Fitting an antibody to a charged helical face of a DUF305 protein

This site asks a binder to satisfy acids and bases lying side by side while also covering the few nonpolar side chains among them. It is a mostly helical surface on a DUF305 domain-containing protein from Massilia.

Target sequence: MKSTASDSSMKMHMTMQENQKKMNDMQMSGDIDRDFAMMMRAHHQAGIDMAKVEAESGKNPEMVKEAKKIIASQQKDIQKFDSWLQKHPNK

Starting antibody Fv: VH: QVQLVQSGGEVKKPGASVKVSCKASGYNIRFVAISWVRQAPGQGLEWMGWIELSSGHAKYAQKVQGRVSMTIDTHTSTANMELRSLRSDDTAVYYCAKAGLVKSGGSFFYAIDVWGQGTTVTVSS VL: DVVMTQSPLSLPVTLGQPASISCRSSQSFLEDIASEYLSWFQQRPGQSPRRLIYKASTRASGVPDRFSGSGSGTDFTLKISRVEAEDVGVYYCMQSLFGPYTFGGGTKVEIK

HC and LC mark the antibody's heavy and light chains, each numbered sequentially; residues without either label belong to the target. All structures and binding effects here come from computation rather than experiment.

At the start, HC Phe31 lies across Asp7, Met10, Lys11 and Met14, and HC Phe108 covers Met14 and Thr15. HC Arg30 forms a salt bridge with Asp7, as does HC Lys103 with Glu18, while LC Phe98 rests on Ile71. This design is the current lead until a variant beats it.

The first variant combines HC R30A, S107Y and F109Y with LC Y37L. HC Arg30 pairs with Asp7, HC Ser107 hydrogen-bonds to the Asp49 backbone, HC Phe109 grazes Glu56, and LC Tyr37 grazes Lys52. The result is a poorer predicted binder, with no reliable placement on the target. Losing the salt bridge or crowding Asp49 could each contribute.

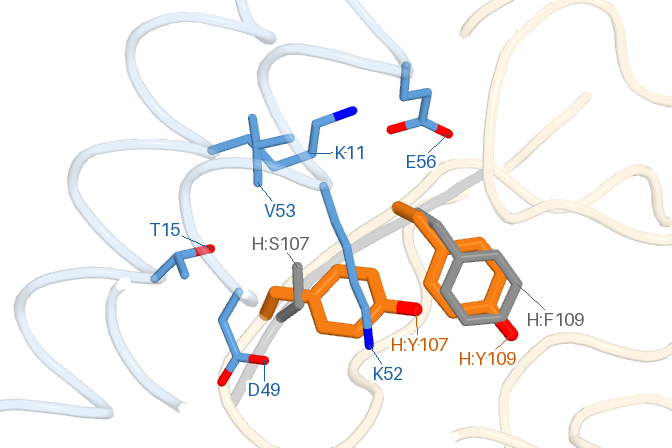
HC S107Y and F109Y near Asp49, Lys52 and Glu56, with old side chains gray, new ones orange and target residues blue. In every panel, a dashed line is a polar contact in that particular model; the text counts only contacts that most of the models share.

HC G105K replaces a glycine that brushes Glu18 and Lys22. This single swap gives a poorer predicted binder. Its position is uncertain, but lysine might repel Lys22, or the loop might need glycine's flexibility.

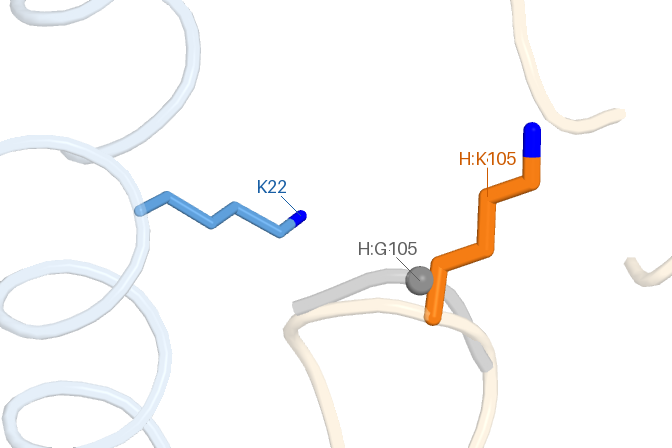
HC G105K beside Lys22.

Next come HC F109H, LC F29E and LC L30G. HC Phe109 skims Glu56, LC Phe29 has no steady contact, and LC Leu30 leans on Gln75. Together they make a better predicted binder, which becomes the current lead. HC His109 lightly meets Lys11 and Glu56, LC Glu29 approaches Lys69 and Ala72, LC Gly30 skims Ala72, and HC Tyr110 gains contact with Lys11. Shedding nonpolar bulk may suit this polar surface, though no swap can be credited alone.

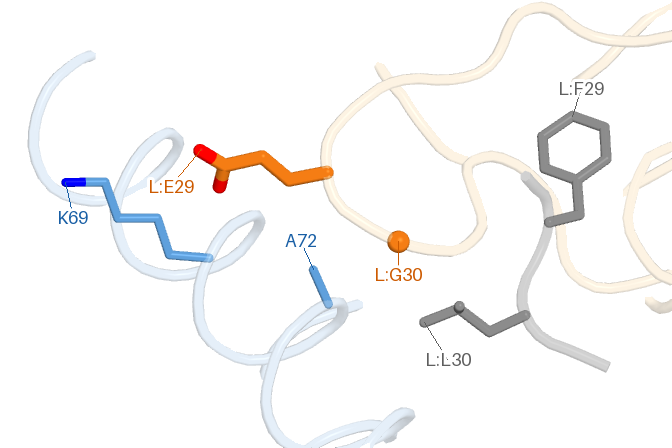
LC L30G and F29E near Lys69 and Ala72, with the old binder laid onto the new pose.

HC A58T, G106S and H109I arrive with LC E29F. HC Ala58 has no stable contact, the HC Gly106 backbone hydrogen-bonds to Asn19, and HC His109 and LC Glu29 make the light contacts just described. The variant is a poorer predicted binder and cannot be placed confidently. Serine may disturb the turn facing Asn19, but two swaps from the previous gain are also gone.

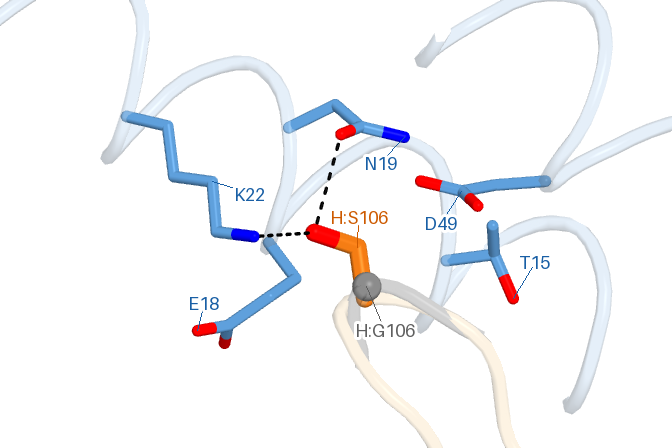
HC G106S among Thr15, Asn19 and Asp49.

Another variant joins HC I29S, E52D and S107D with LC L97F. HC Ile29 grazes Asp7, HC Glu52 hydrogen-bonds to Ser8 close to Asp7, HC Ser107 holds Asp49, and LC Leu97 contacts Lys52. This is a far poorer predicted binder, with unresolved contacts. Plausibly, HC Asp107 repels Asp49, or the shorter HC Asp52 cannot reach Ser8.

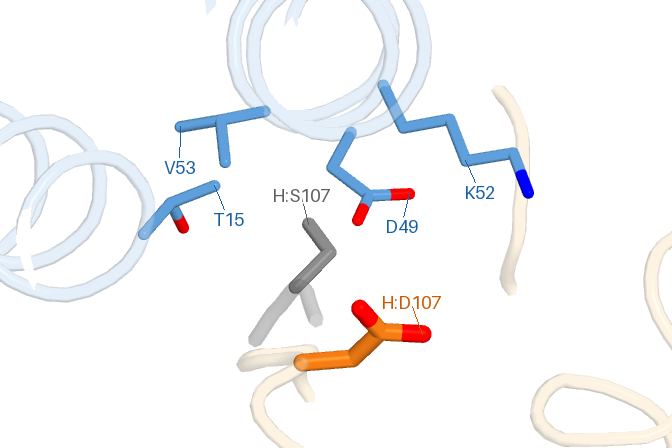
HC S107D near Asp49 and Lys52, with the variant laid onto the earlier pose.

HC F31T, HC S107P and LC E31R alter the ring spanning Asp7 to Met14, the serine at Asp49, and a glutamate skimming Ile71 and Gln75. A far poorer predicted binder results, without a dependable pose. Threonine would cover less of the methionines, and proline lacks serine's hydrogen-bond donors; either could matter.

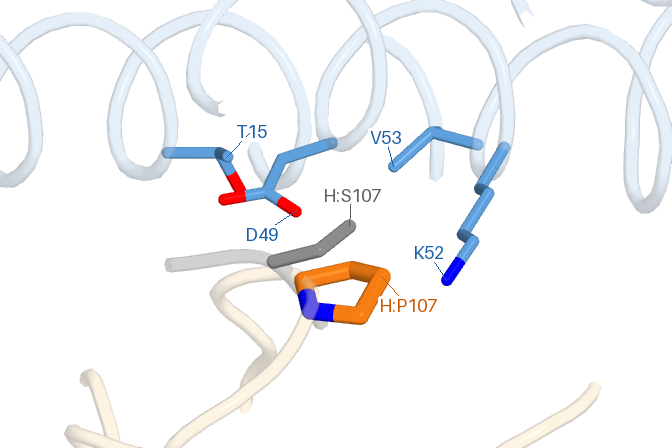
HC S107P beside Thr15 and Asp49.

HC R30P, S54L, K59R and F108Y are tried together. HC Arg30 and HC Ser54 both engage Asp7, HC Lys59 bonds to the backbone of Glu56 and Gly58, and HC Phe108 covers Met14 and Thr15. The combination is a far poorer predicted binder. Its pose is unclear, but removing two polar partners of Asp7 is a likely cost.

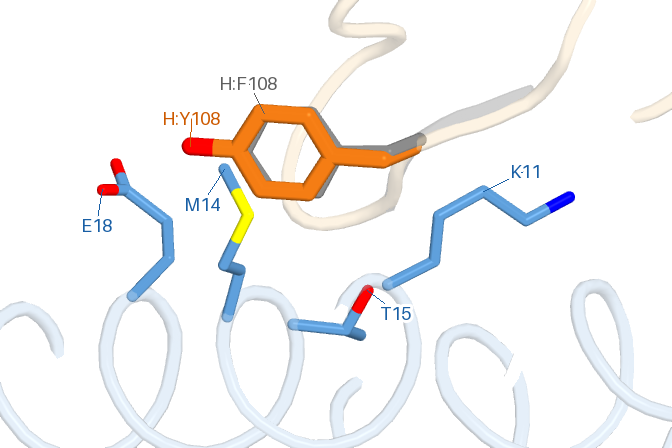
HC F108Y near Met14 and Thr15.

HC S55N, LC E31I and LC Y37L replace a serine grazing Ser6, the glutamate near Ile71 and Gln75, and a tyrosine now resting on Lys52. The variant is about as good a predicted binder as the current lead, which stays. HC Asn55 meets Ser6, LC Ile31 covers Lys68, Ile71 and Ala72, and HC His109 reaches Lys52 and Val53. However, LC Leu37 loses Lys52 and HC Arg30 packs less closely against Asp7, so gains and losses may cancel.

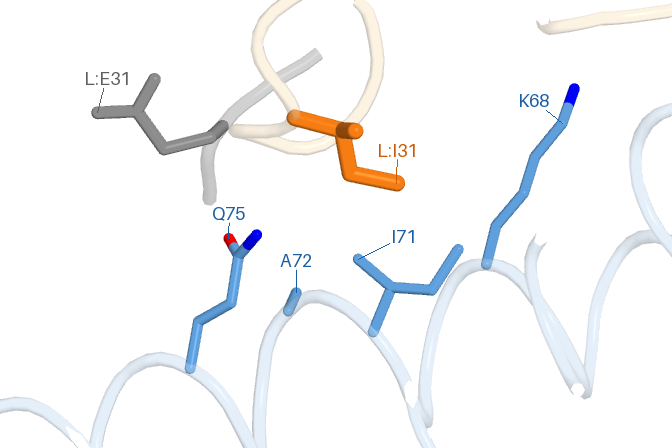
LC E31I among Lys68, Ile71, Ala72 and Gln75.

LC P100V changes a proline in the third LC loop that has no steady target contact. The outcome is a far better predicted binder, and it takes over as the current lead. The valine makes no steady contact either. Instead, LC Asp32 settles against Gln75 and LC Ile33 against Lys52 and Ile71, while LC Tyr37 and LC Leu97 loosen from Lys52 and HC Tyr110 from Lys11. Removing proline's backbone constraint probably lets the neighboring loops reseat.

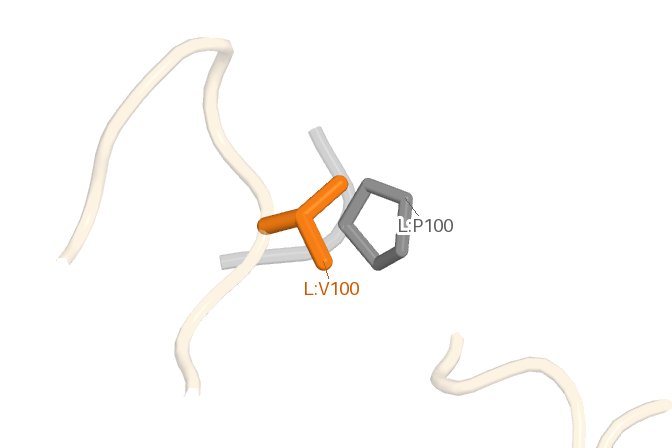
LC P100V, with no target residue close enough to draw.

Next door, LC G99R replaces a glycine that brushes Glu56. It yields a poorer predicted binder. The arginine lies against Glu56 without forming a salt bridge, so it may cost loop flexibility for little return.

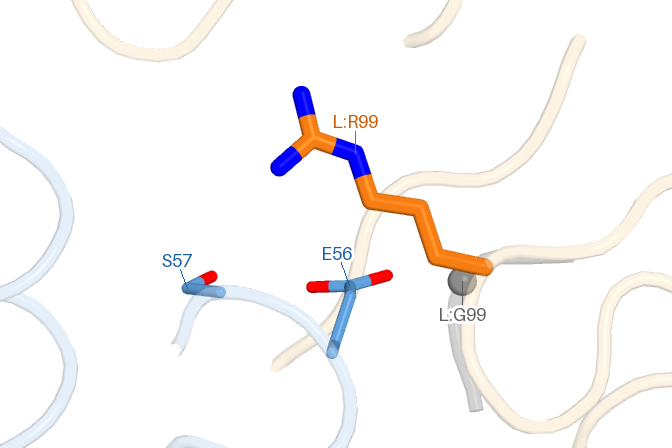
LC G99R near Glu56 and Ser57.

LC F98Y adds a hydroxyl to a ring now seated on Ala55 and Lys68. This variant is a far poorer predicted binder. Tyrosine keeps both contacts and adds Ile71, but LC Ile33 loses Ile71 and LC Asp32 loses Gln75. The hydroxyl seems to displace the first LC loop while finding no hydrogen-bond partner on the target.

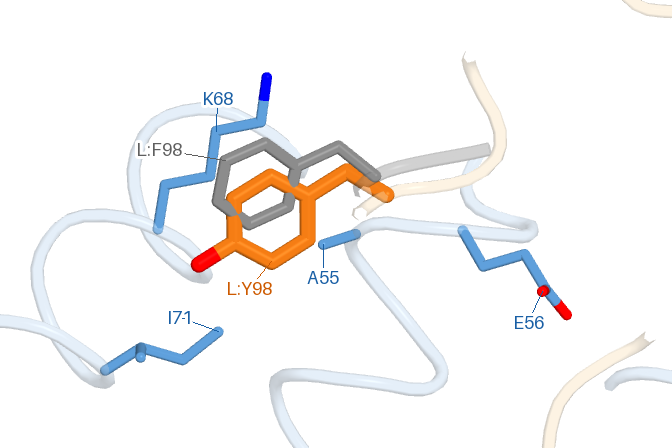
LC F98Y among Ala55, Lys68 and Ile71.

HC S54P, HC F108M and LC Y37F affect the hydrogen bond to Asp7, the ring on Met14 and Thr15, and a faint contact with Lys52. They produce a far poorer predicted binder with no trustworthy pose. Proline cannot donate that bond, and methionine may replace a flat ring badly, but these effects cannot be separated.

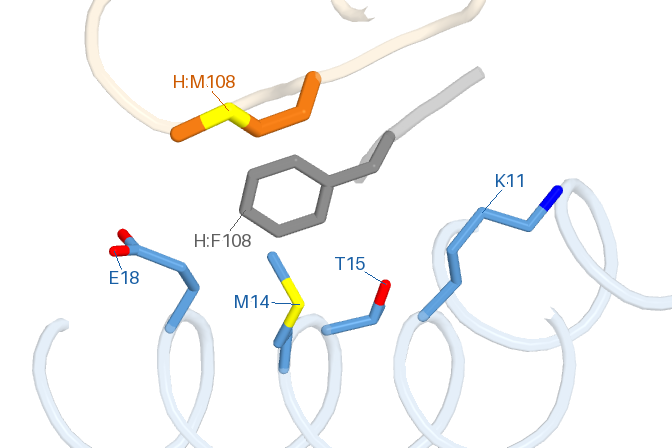
HC F108M near Met14 and Thr15, with the variant laid onto the earlier pose.

HC H57Q swaps a histidine lying against the target's Lys59. The variant is neither a better nor a poorer predicted binder to any clear degree, and is not kept. Glutamine preserves that contact and hydrogen-bonds to the Ser57 backbone, perhaps merely replacing a bond to water.

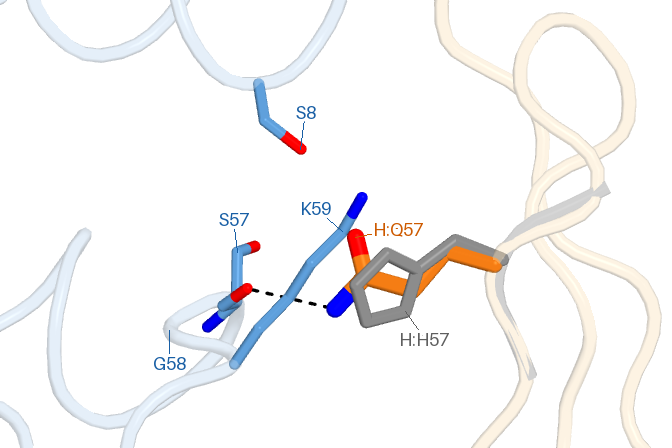
HC H57Q near Ser57 and Lys59.

With HC H109R, the residue replaced only skims Glu56. The swap makes a poorer predicted binder. Arginine also just skims Glu56, with no salt bridge; the contacts do not explain the decline.

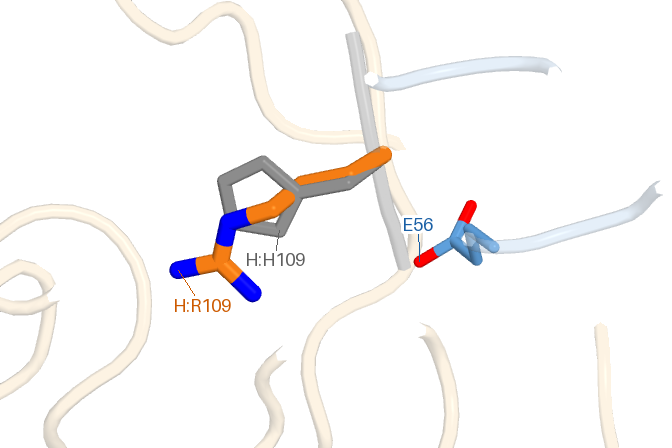
HC H109R beside Glu56.

HC I29R and S55D are combined with LC S35A and A56G. HC Ile29 grazes Asp7, and the other three have no steady contact. This is a better predicted binder and the new current lead. HC Asp55 contacts Ser6 and forms a salt bridge with Lys59, while HC Arg29 still only grazes Asp7 and both LC positions stay clear. HC Ser54 shifts its hydrogen bond to the Asp7 backbone, and HC Gly106 loses one to Asp49. The salt bridge is a plausible cause, though it is not tested alone.

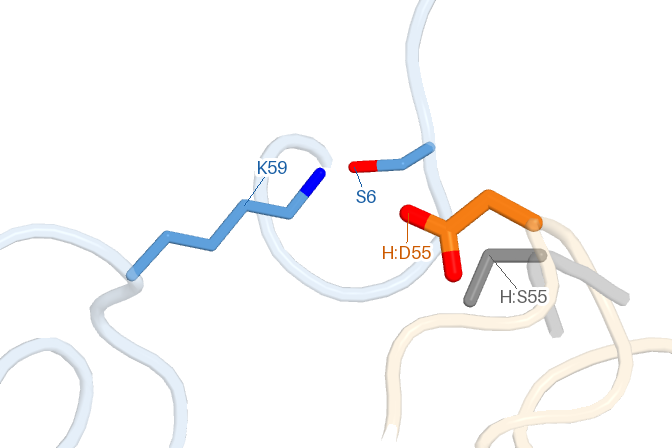
HC S55D near Ser6 and Lys59.

HC D55F, L101E and S107K come with LC Y37H. HC Asp55 pairs with Lys59, HC Leu101 lies along Lys11, HC Ser107 holds Asp49, and LC Tyr37 brushes Lys52. The result is a far poorer predicted binder whose placement is uncertain. Giving up established contacts probably outweighs anything the new charges offer.

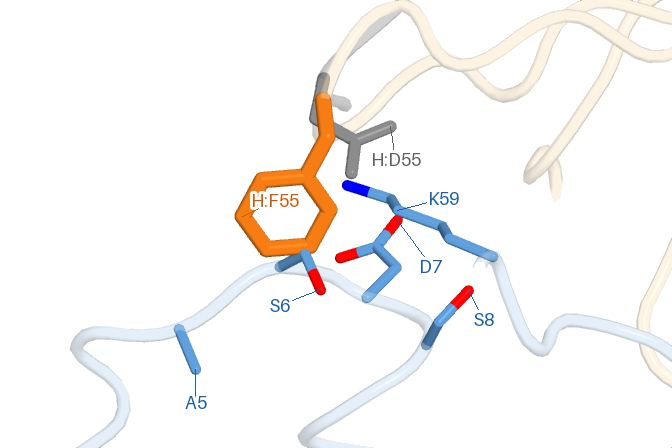
HC D55F near Ser6, Asp7 and Lys59, with the variant laid onto the earlier pose.

The best design overall carries HC I29R, S55D and F109H with LC F29E, L30G, S35A, A56G and P100V. It is a far better predicted binder than the start, with a confidently modelled interface.

Final sequence: VH: QVQLVQSGGEVKKPGASVKVSCKASGYNRRFVAISWVRQAPGQGLEWMGWIELSDGHAKYAQKVQGRVSMTIDTHTSTANMELRSLRSDDTAVYYCAKAGLVKSGGSFHYAIDVWGQGTTVTVSS VL: DVVMTQSPLSLPVTLGQPASISCRSSQSEGEDIAAEYLSWFQQRPGQSPRRLIYKGSTRASGVPDRFSGSGSGTDFTLKISRVEAEDVGVYYCMQSLFGVYTFGGGTKVEIK

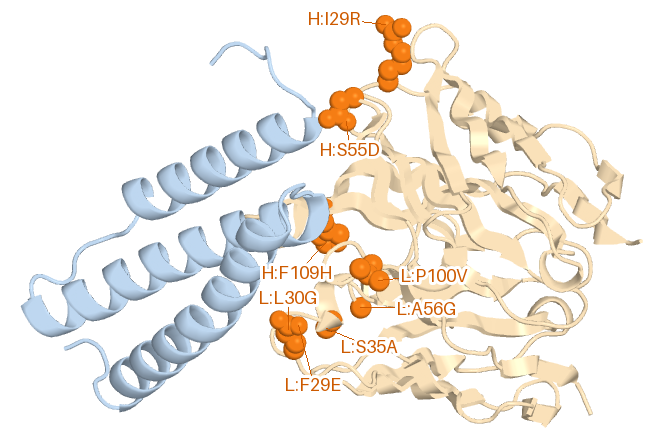
The final complex, with the target pale blue, the binder pale orange and the changed side chains as orange spheres.

The predictions favor nonpolar cover surrounded by well-placed charges. HC Phe31 and HC Phe108 cover the Met10, Met14 and Thr15 patch, HC Leu101 lies along Lys11, and LC Phe98 and LC Ile33 cover Ala55, Lys68 and Ile71. Salt bridges join HC Arg30 to Asp7, HC Lys103 to Glu18, HC Asp55 to Lys59, and LC Glu36 to Lys52. Small residues at HC 54, 106 and 107 supply hydrogen bonds, although their replacements are tested only in combination.

The single swaps give the firmest guidance. The predictions favor valine over proline at LC 100 and accept histidine or glutamine at HC 57. They disfavor tyrosine at LC 98, lysine at HC 105, and arginine at LC 99 or HC 109, so avoid adding a long basic side chain simply because a target acid is nearby.